An arginine stands out from one helix of bacterial ribosome-binding factor A, offering both a positive charge and a long aliphatic stem. The site around it, together with neighbouring loops, was the target for a 115-residue nanobody. Nothing was tested at the bench: all structures and changes in binding described here are model predictions.

Target sequence: MDNFQFKRSDRVAQQIQDIISNIIATKVIVQGLGLATITKVKTSQNLRFSRIYLSFMGNSIVPEELIILMNRNVKEYRFHLGKELQIKYVPQIKFYHDNTFEEMEKISNLINKSKTDGTNAD

Starting nanobody: QVQLQESGGGLVQAGGSLRLSCAVSGITFSTFNLYWYRQAPGKQRELVAIIFDDGYKIYADSAKGRFTISRDNTKNTVYLQMDNLKPEDTAVYYCNASFLLRSYWGQGTQVTVSS

In silico complex, binder last:
């Protein structure tokens, strides 16, 4: 029961990732914003809410404001999802900044500056 | 038929000001988000400012503190007040109206800032 429901939420998450990535690729609204890439989509097991994580590169606007822009356009993204998803309810969506690359670079710089932080030998 | 017509461009000395206007017809203006973009010769088109249907505003870093976007829903017009202009602000400025992934562009207005 739980594994079946989890498998459906993963499938919906992948569909959302594919659909939203195509919208971003056409760049109608995000032209001039640099590169935006979906790194992860997490959909709740009841299929009512999806978290969409984005990374950004080459931006003229800071990532925090880019996330605000993306979230203020949620109605437009949900409209497109409603045309393409074949489920009864289109999930509510919210965009989040995935700063994993920036945090990894920050940690790498700290390791290079301090030998006492060499405990992360992995 | 949707039409966006920019005006207010021209030649101005560095440090000067211009106010761009974009009159929009053929849509329900109050529901659309309004954008200003610019394109300098040999460069890609870049975002300058956004004003949402509820009045929330976002500015590119190059515009912050110098440019102000506004809208007048009774005149179906979006504005860009540009102060303390610099030669690097020289570009064709375009307005854009967007709703539900529908997007409409104006023809552009030339802004030239002389040193």

Residues are numbered sequentially along each chain, not by an antibody scheme. That arginine is the target's Arg72. At the start, CDR2 surrounded it, with Asp54 forming a salt bridge and Phe52 and Tyr56 lying alongside. In CDR3, Leu100 and Leu101 met the helix around the target's Glu76. The framework contributed too: Tyr37 and Asp61 hydrogen-bonded to the backbone of target loops, and Lys64 paired with the target's Glu65. Each trial mutated the best design so far, called the incumbent.

## Trial 1: F52Y

When F52Y was put into the binder, predicted affinity fell sharply. Phe52 in CDR2 had rested against the target's Leu69 and Arg72, whereas the tyrosine variant could not be placed reliably. Tyrosine adds only a hydroxyl, so this spot probably lacked either room or a partner for a polar group.

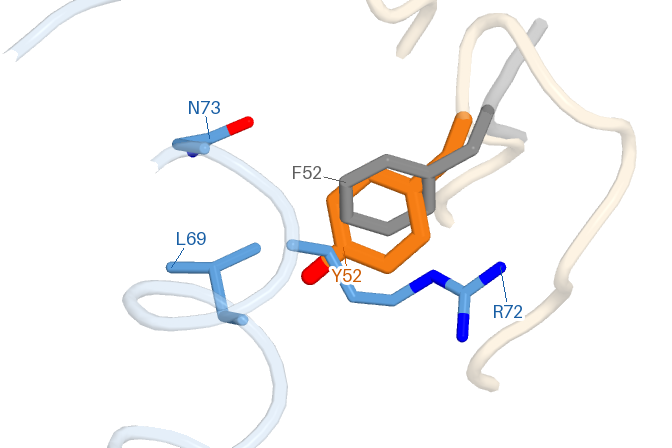
F52Y beside target Leu69, Arg72 and Asn73, with the old side chain gray, the new one orange and target residues blue, as in all close-ups. Here and below, any dashes link polar atoms that lie close in one sampled model; the discussion ignores those that don't recur across predictions.

## Trial 2: F52Y, Y56R, Y59E

Together, F52Y, Y56R and Y59E greatly weakened predicted binding. In CDR2, Tyr56 had covered the target's Ile68 and Arg72, while Tyr59 only grazed Ile61 and Glu65. No dependable complex emerged. Both new charges risked repulsion from like charges on the target, but F52Y had been very costly alone, so their effects could not be separated.

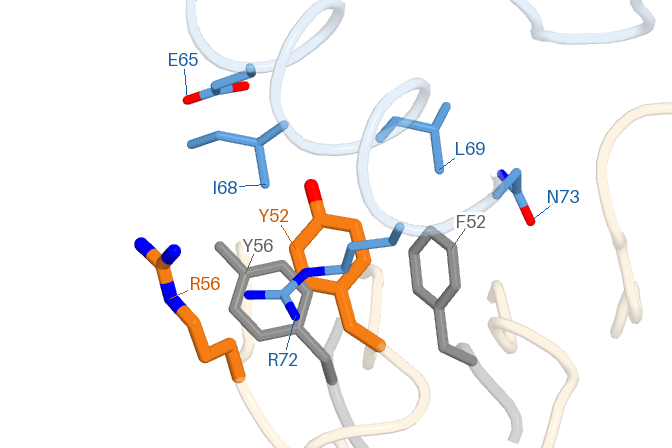
F52Y and Y56R with target Glu65, Ile68, Leu69, Arg72 and Asn73.

## Trial 3: L100D, R102E

The variant with L100D and R102E was predicted to bind more weakly than the incumbent. In CDR3, Leu100 had leaned on the target's Glu76 and Phe79 and hydrogen-bonded to Glu76 through its backbone; Arg102 had no stable contact. The variant's position was uncertain. Added negative charge near Glu76 and lost hydrophobic contact were both plausible causes.

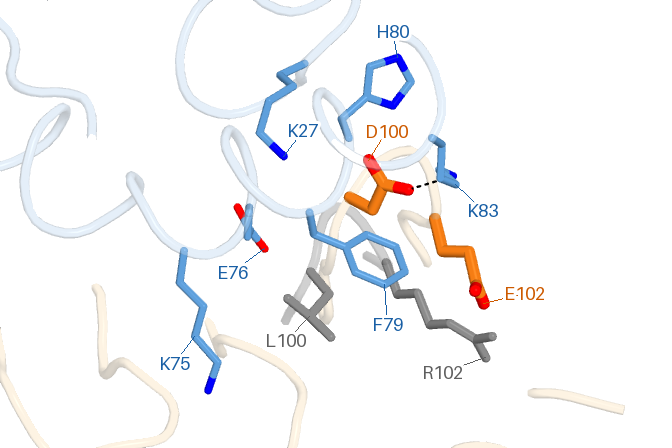
L100D and R102E with target Lys27, Lys75, Glu76, Phe79, His80 and Lys83.

## Trial 4: N33Y, Y56A

Adding N33Y and Y56A was expected to make binding weaker. Asn33 in CDR1 had only brushed the target's Asn73 and Glu76, while Tyr56 had lain over Ile68 and Arg72. The model could not settle on a binding arrangement. Alanine may have left that surface uncovered, or the new tyrosine may have crowded the helix.

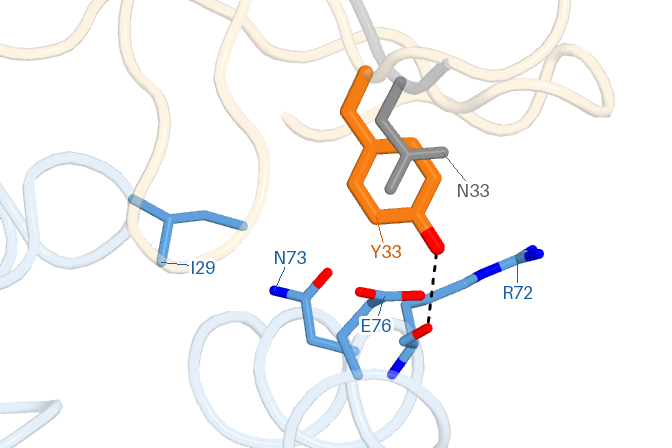
N33Y with target Ile29, Arg72, Asn73 and Glu76.

## Trial 5: I50P, F52R, L100M

Carrying I50P, F52R and L100M, the binder was predicted to engage the target far less readily. Ile50 and Phe52 had shared the target's Leu69, and Leu100 had met Glu76 and Phe79. No trustworthy placement remained. Proline can distort a strand and arginine brings charge to a hydrophobic patch, so the milder methionine substitution could not be judged.

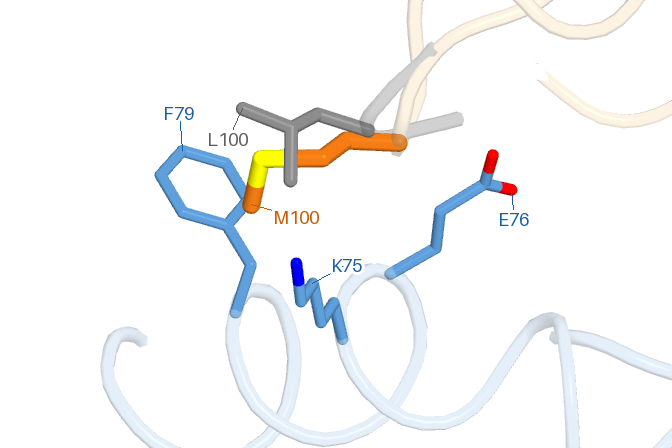
L100M, with the variant laid onto the earlier design's pose, near target Lys75, Glu76 and Phe79.

## Trial 6: F99Y

Computed binding strength for F99Y seemed level with the incumbent's. Either ring at this CDR3 position made only glancing contact with the target's Glu76, which probably left the hydroxyl little to gain or disturb. The binder's Leu47 picked up a contact with the target's Leu33, without evident benefit. The starting design remained the incumbent.

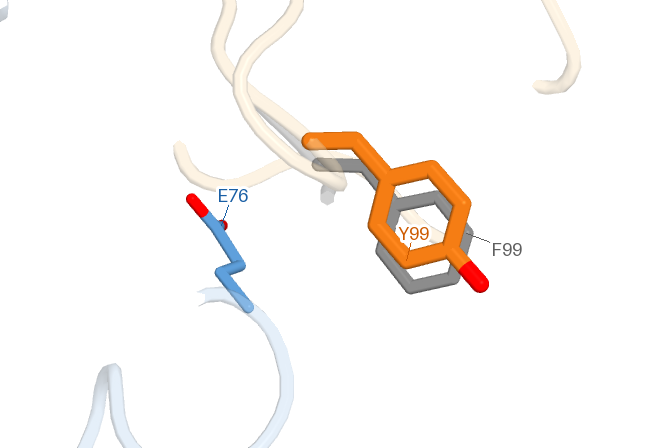
F99Y beside target Glu76.

## Trial 7: F52L

With F52L in the binder, predicted affinity held. Leucine kept contact with the target's Arg72 but not Leu69. Elsewhere, the binder's Leu47 reached the target's Leu33, while Asp61 lost its backbone hydrogen bond to the target's Ser60. An aromatic ring was apparently dispensable at position 52 if the replacement was hydrophobic. The mutation was not adopted here.

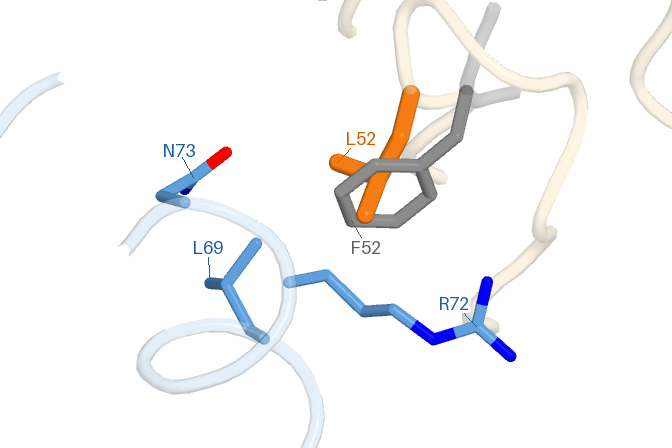
F52L with target Leu69, Arg72 and Asn73.

## Trial 8: S98H, L101G

S98H and L101G together improved predicted binding. In CDR3, Ser98 had scarcely reached the target's Ile29 and Glu76; histidine pressed against both and hydrogen-bonded to Glu76. Gly101 gave up leucine's packing against the target's Ile23, Glu76 and His80 but kept the backbone hydrogen bond to Glu76.

Histidine's reach and ability to donate a hydrogen bond may have helped, as may glycine's flexibility. Neither mutation was tested alone, and both entered the new incumbent.

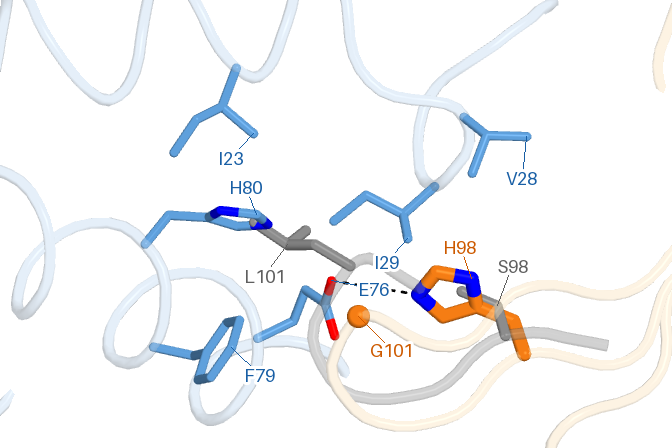
L101G and S98H with target Ile23, Val28, Ile29, Glu76, Phe79 and His80.

## Trial 9: D54V, I58P, F99L

For the variant with D54V, I58P and F99L, modelled binding was much weaker than the incumbent's. Asp54 had formed the salt bridge to the target's Arg72, Ile58 had touched Ile61 and Leu69, and Phe99 had been peripheral. The complex became poorly defined. Valine cannot form a salt bridge and proline may have strained CDR2, though neither effect was isolated.

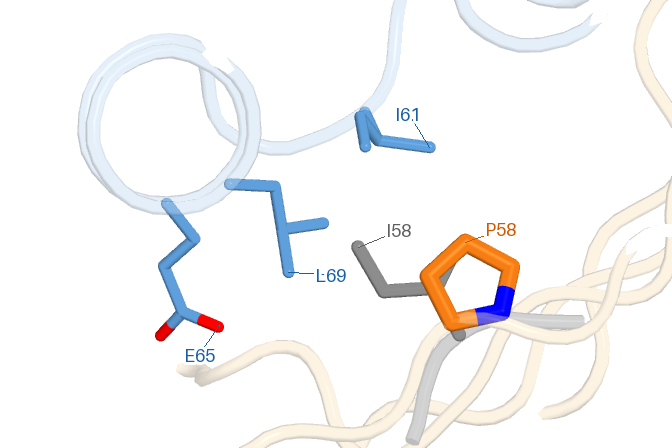
I58P with target Ile61, Glu65 and Leu69.

## Trial 10: F32Y, Y56F, H98S

Introducing F32Y, Y56F and H98S was expected to loosen binding. Phe32 in CDR1 had no persistent contact, Tyr56 had covered the target's Ile68 and Arg72, and His98 had linked Ile29 with Glu76. The variant could not be positioned with confidence. Returning to serine plausibly sacrificed the histidine's contacts, but adding one hydroxyl and removing another could also have mattered.

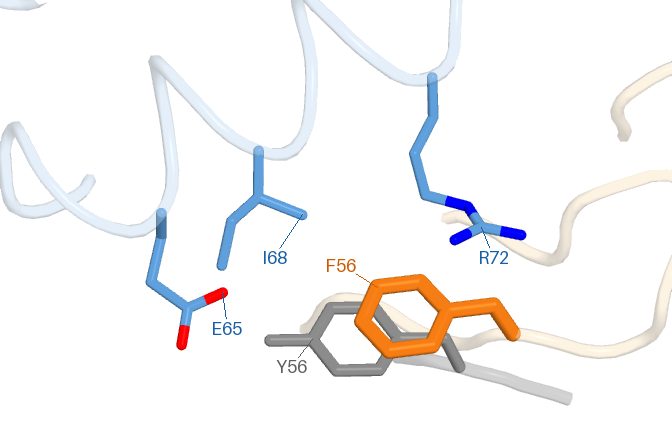
Y56F with target Glu65, Ile68 and Arg72.

## Trial 11: F52R

Given F52R alone, the binder was predicted to take hold of the target much less readily. Phenylalanine's contacts with the target's Leu69 and Arg72 gave way to an unresolved interface. Arginine would put positive charge against a leucine and another arginine. Together with the tyrosine and leucine results, this suggested that position 52 needed a fully nonpolar side chain.

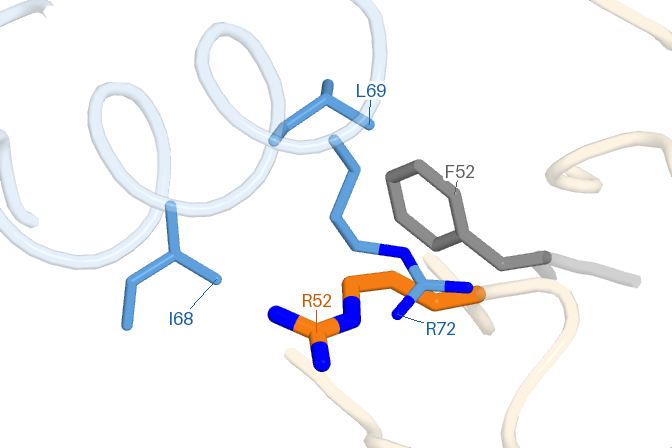
F52R with target Ile68, Leu69 and Arg72.

## Trial 12: F52L, K57R, F99Y

Computed binding strength with F52L, K57R and F99Y seemed higher than the incumbent's. This time Leu52 touched both Leu69 and Arg72 of the target. Position 57 in CDR2 still had no lasting contact, while Tyr99 settled against the target's Lys75.

Unchanged binder residues also found partners: Asn33 hydrogen-bonded to the target's Asn73, Asp53 formed a salt bridge with Lys75, and Trp105 met Gln31. The binder's His98 lost its packing against Glu76 but kept the hydrogen bond. F52L and F99Y had each been neutral in the starting design, so the gain may have reflected a small reseating of the whole interface. All three mutations were carried forward.

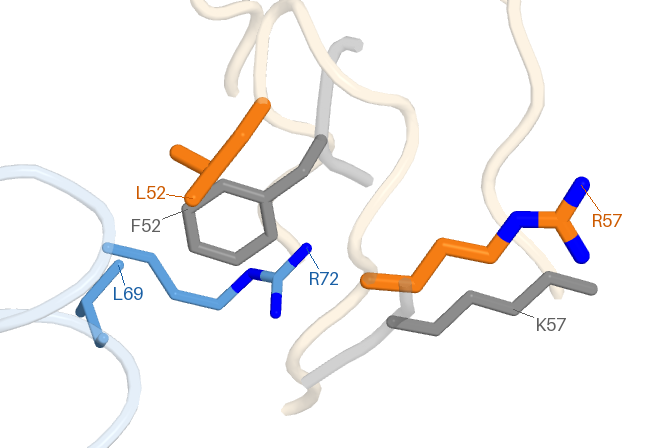
F52L and K57R with target Leu69 and Arg72.

## Trial 13: L52D, H98I, L100N

When L52D, H98I and L100N were introduced, predicted affinity dropped steeply. Leu52 had contacted the target's Leu69 and Arg72, His98 had hydrogen-bonded to Glu76, and Leu100 had spanned Lys75, Glu76 and Phe79. No convincing complex was found. Two hydrophobic side chains became polar and a hydrogen-bonding one became nonpolar; any of these could have contributed.

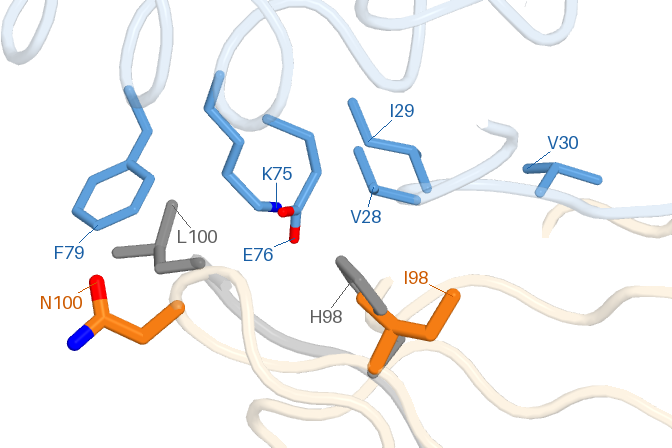
H98I and L100N, with the variant laid onto the earlier design's pose, near target Val28, Ile29, Val30, Lys75, Glu76 and Phe79.

## Trial 14: I58V

I58V improved predicted binding and became part of the incumbent. Valine, one methylene smaller than isoleucine, touched the same target residues from CDR2, Ile61 and Leu69. It may have fitted more comfortably between loop and helix, but the contacts did not explain the gain.

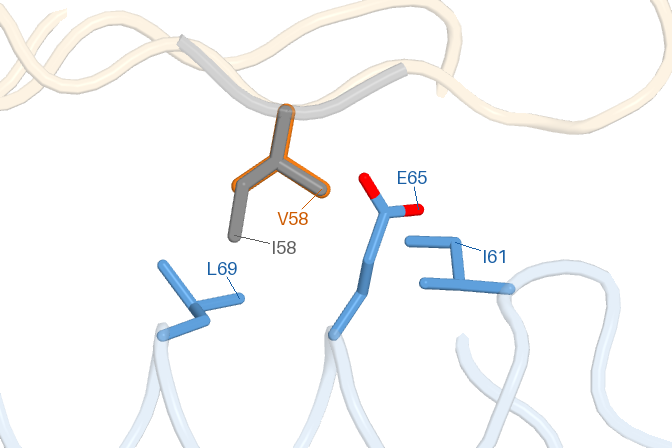
I58V with target Ile61, Glu65 and Leu69.

## Trial 15: D53E

The D53E variant's modelled binding was on par with the incumbent's. Glutamate preserved the salt bridge from CDR2 to the target's Lys75. Lysine's flexibility probably accommodated the extra length, so either acid served. Asp53 was retained.

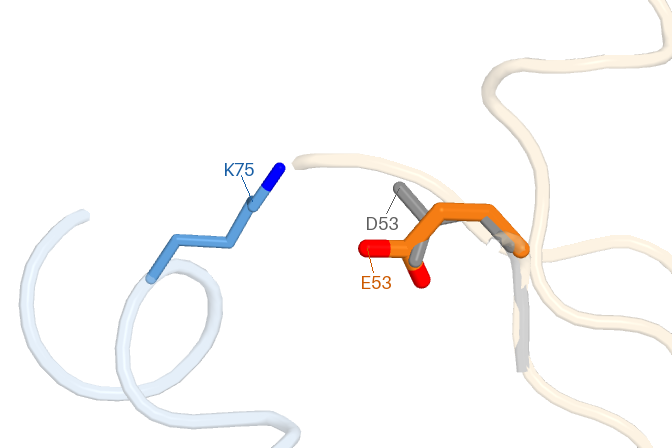
D53E beside target Lys75.

## Trial 16: Y56F, L100Y

Adding Y56F and L100Y was expected to make binding much weaker. Phe56 kept the target's Ile68 and Arg72 and also reached Leu69. Tyr100 kept Lys75, Phe79 and the backbone hydrogen bond to Glu76, but no longer nestled against Glu76. Meanwhile, the binder's Tyr37 lost its hydrogen bond to the backbone of the target's Gln31, and Tyr99 parted from Lys75.

The bulkier Tyr100 may have shifted the binder. However, Y56F had also appeared in a weaker variant in trial 10, so the missing hydroxyl remained a candidate.

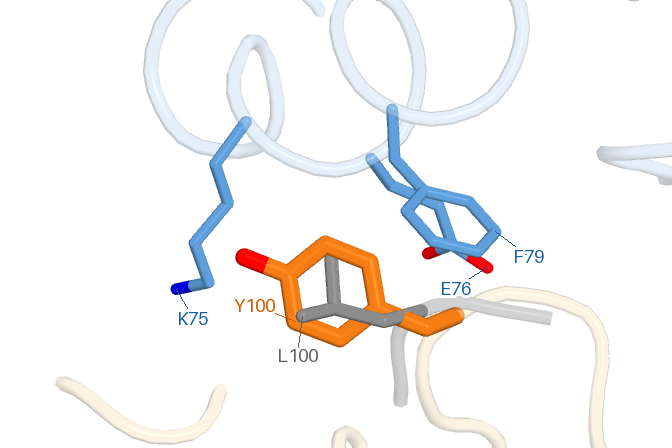
L100Y with target Lys75, Glu76 and Phe79.

## Trial 17: Y56D

Bearing Y56D, the binder was predicted to bind far less readily. Tyr56 had stretched across the target's Ile68 and Arg72, and with aspartate the model found no reliable fit. Although an acid might seem a natural partner for arginine, Asp54 already filled that role. The short, charged replacement probably could not supply the ring's broad contact.

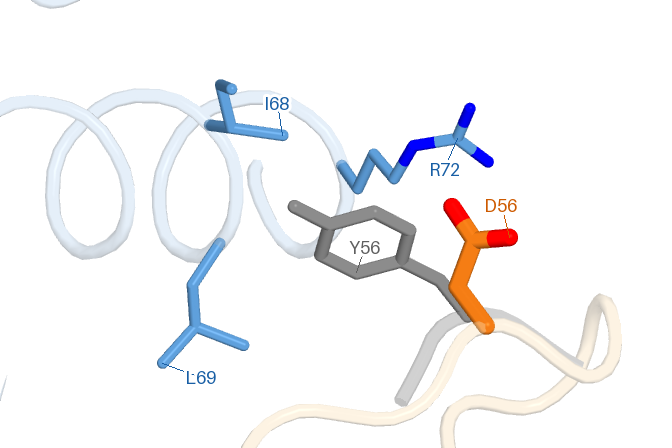
Y56D, with the variant laid onto the earlier design's pose, near target Ile68, Leu69 and Arg72.

## What the predictions favor

The best design came from trial 14 and carried F52L, K57R, I58V, S98H, F99Y and L101G. It was predicted to bind far better than the starting nanobody, with a confidently modelled interface.

Final nanobody: QVQLQESGGGLVQAGGSLRLSCAVSGITFSTFNLYWYRQAPGKQRELVAIILDDGYRVYADSAKGRFTISRDNTKNTVYLQMDNLKPEDTAVYYCNAHYLGRSYWGQGTQVTVSS

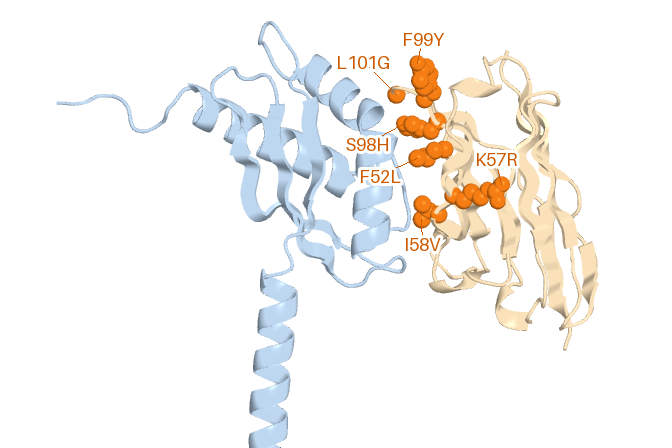
The whole final complex, with the target pale blue, the binder pale orange and side chains that differ from the start as orange spheres.

The predictions favor hydrophobic cover for the target's Ile61, Ile68, Leu69 and the stem of Arg72. In the binder, that meant Ile50, leucine or phenylalanine at 52, tyrosine at 56, and valine in preference to isoleucine at 58. Complementary charges bordered this patch: Asp54 for the target's Arg72, either acid at 53 for Lys75, and Lys64 for Glu65.

Further along the helix, the favored CDR3 combined His98, hydrogen-bonded to the target's Glu76, with Tyr99 against Lys75, Leu100 against Phe79, and glycine at 101. The binder's Asn33 engaged the target's Asn73, while Tyr35, Tyr37, Asp61 and Trp105 met the target's loops, although these contacts were not tested individually.

The clearest things to avoid were tyrosine or arginine at binder position 52 and aspartate at 56, each very costly alone in the predictions. Prolines in CDR2, removal of Asp54 or His98, and replacement of Leu100 also accompanied predicted losses, but only in combinations, so they warrant caution rather than firm rules.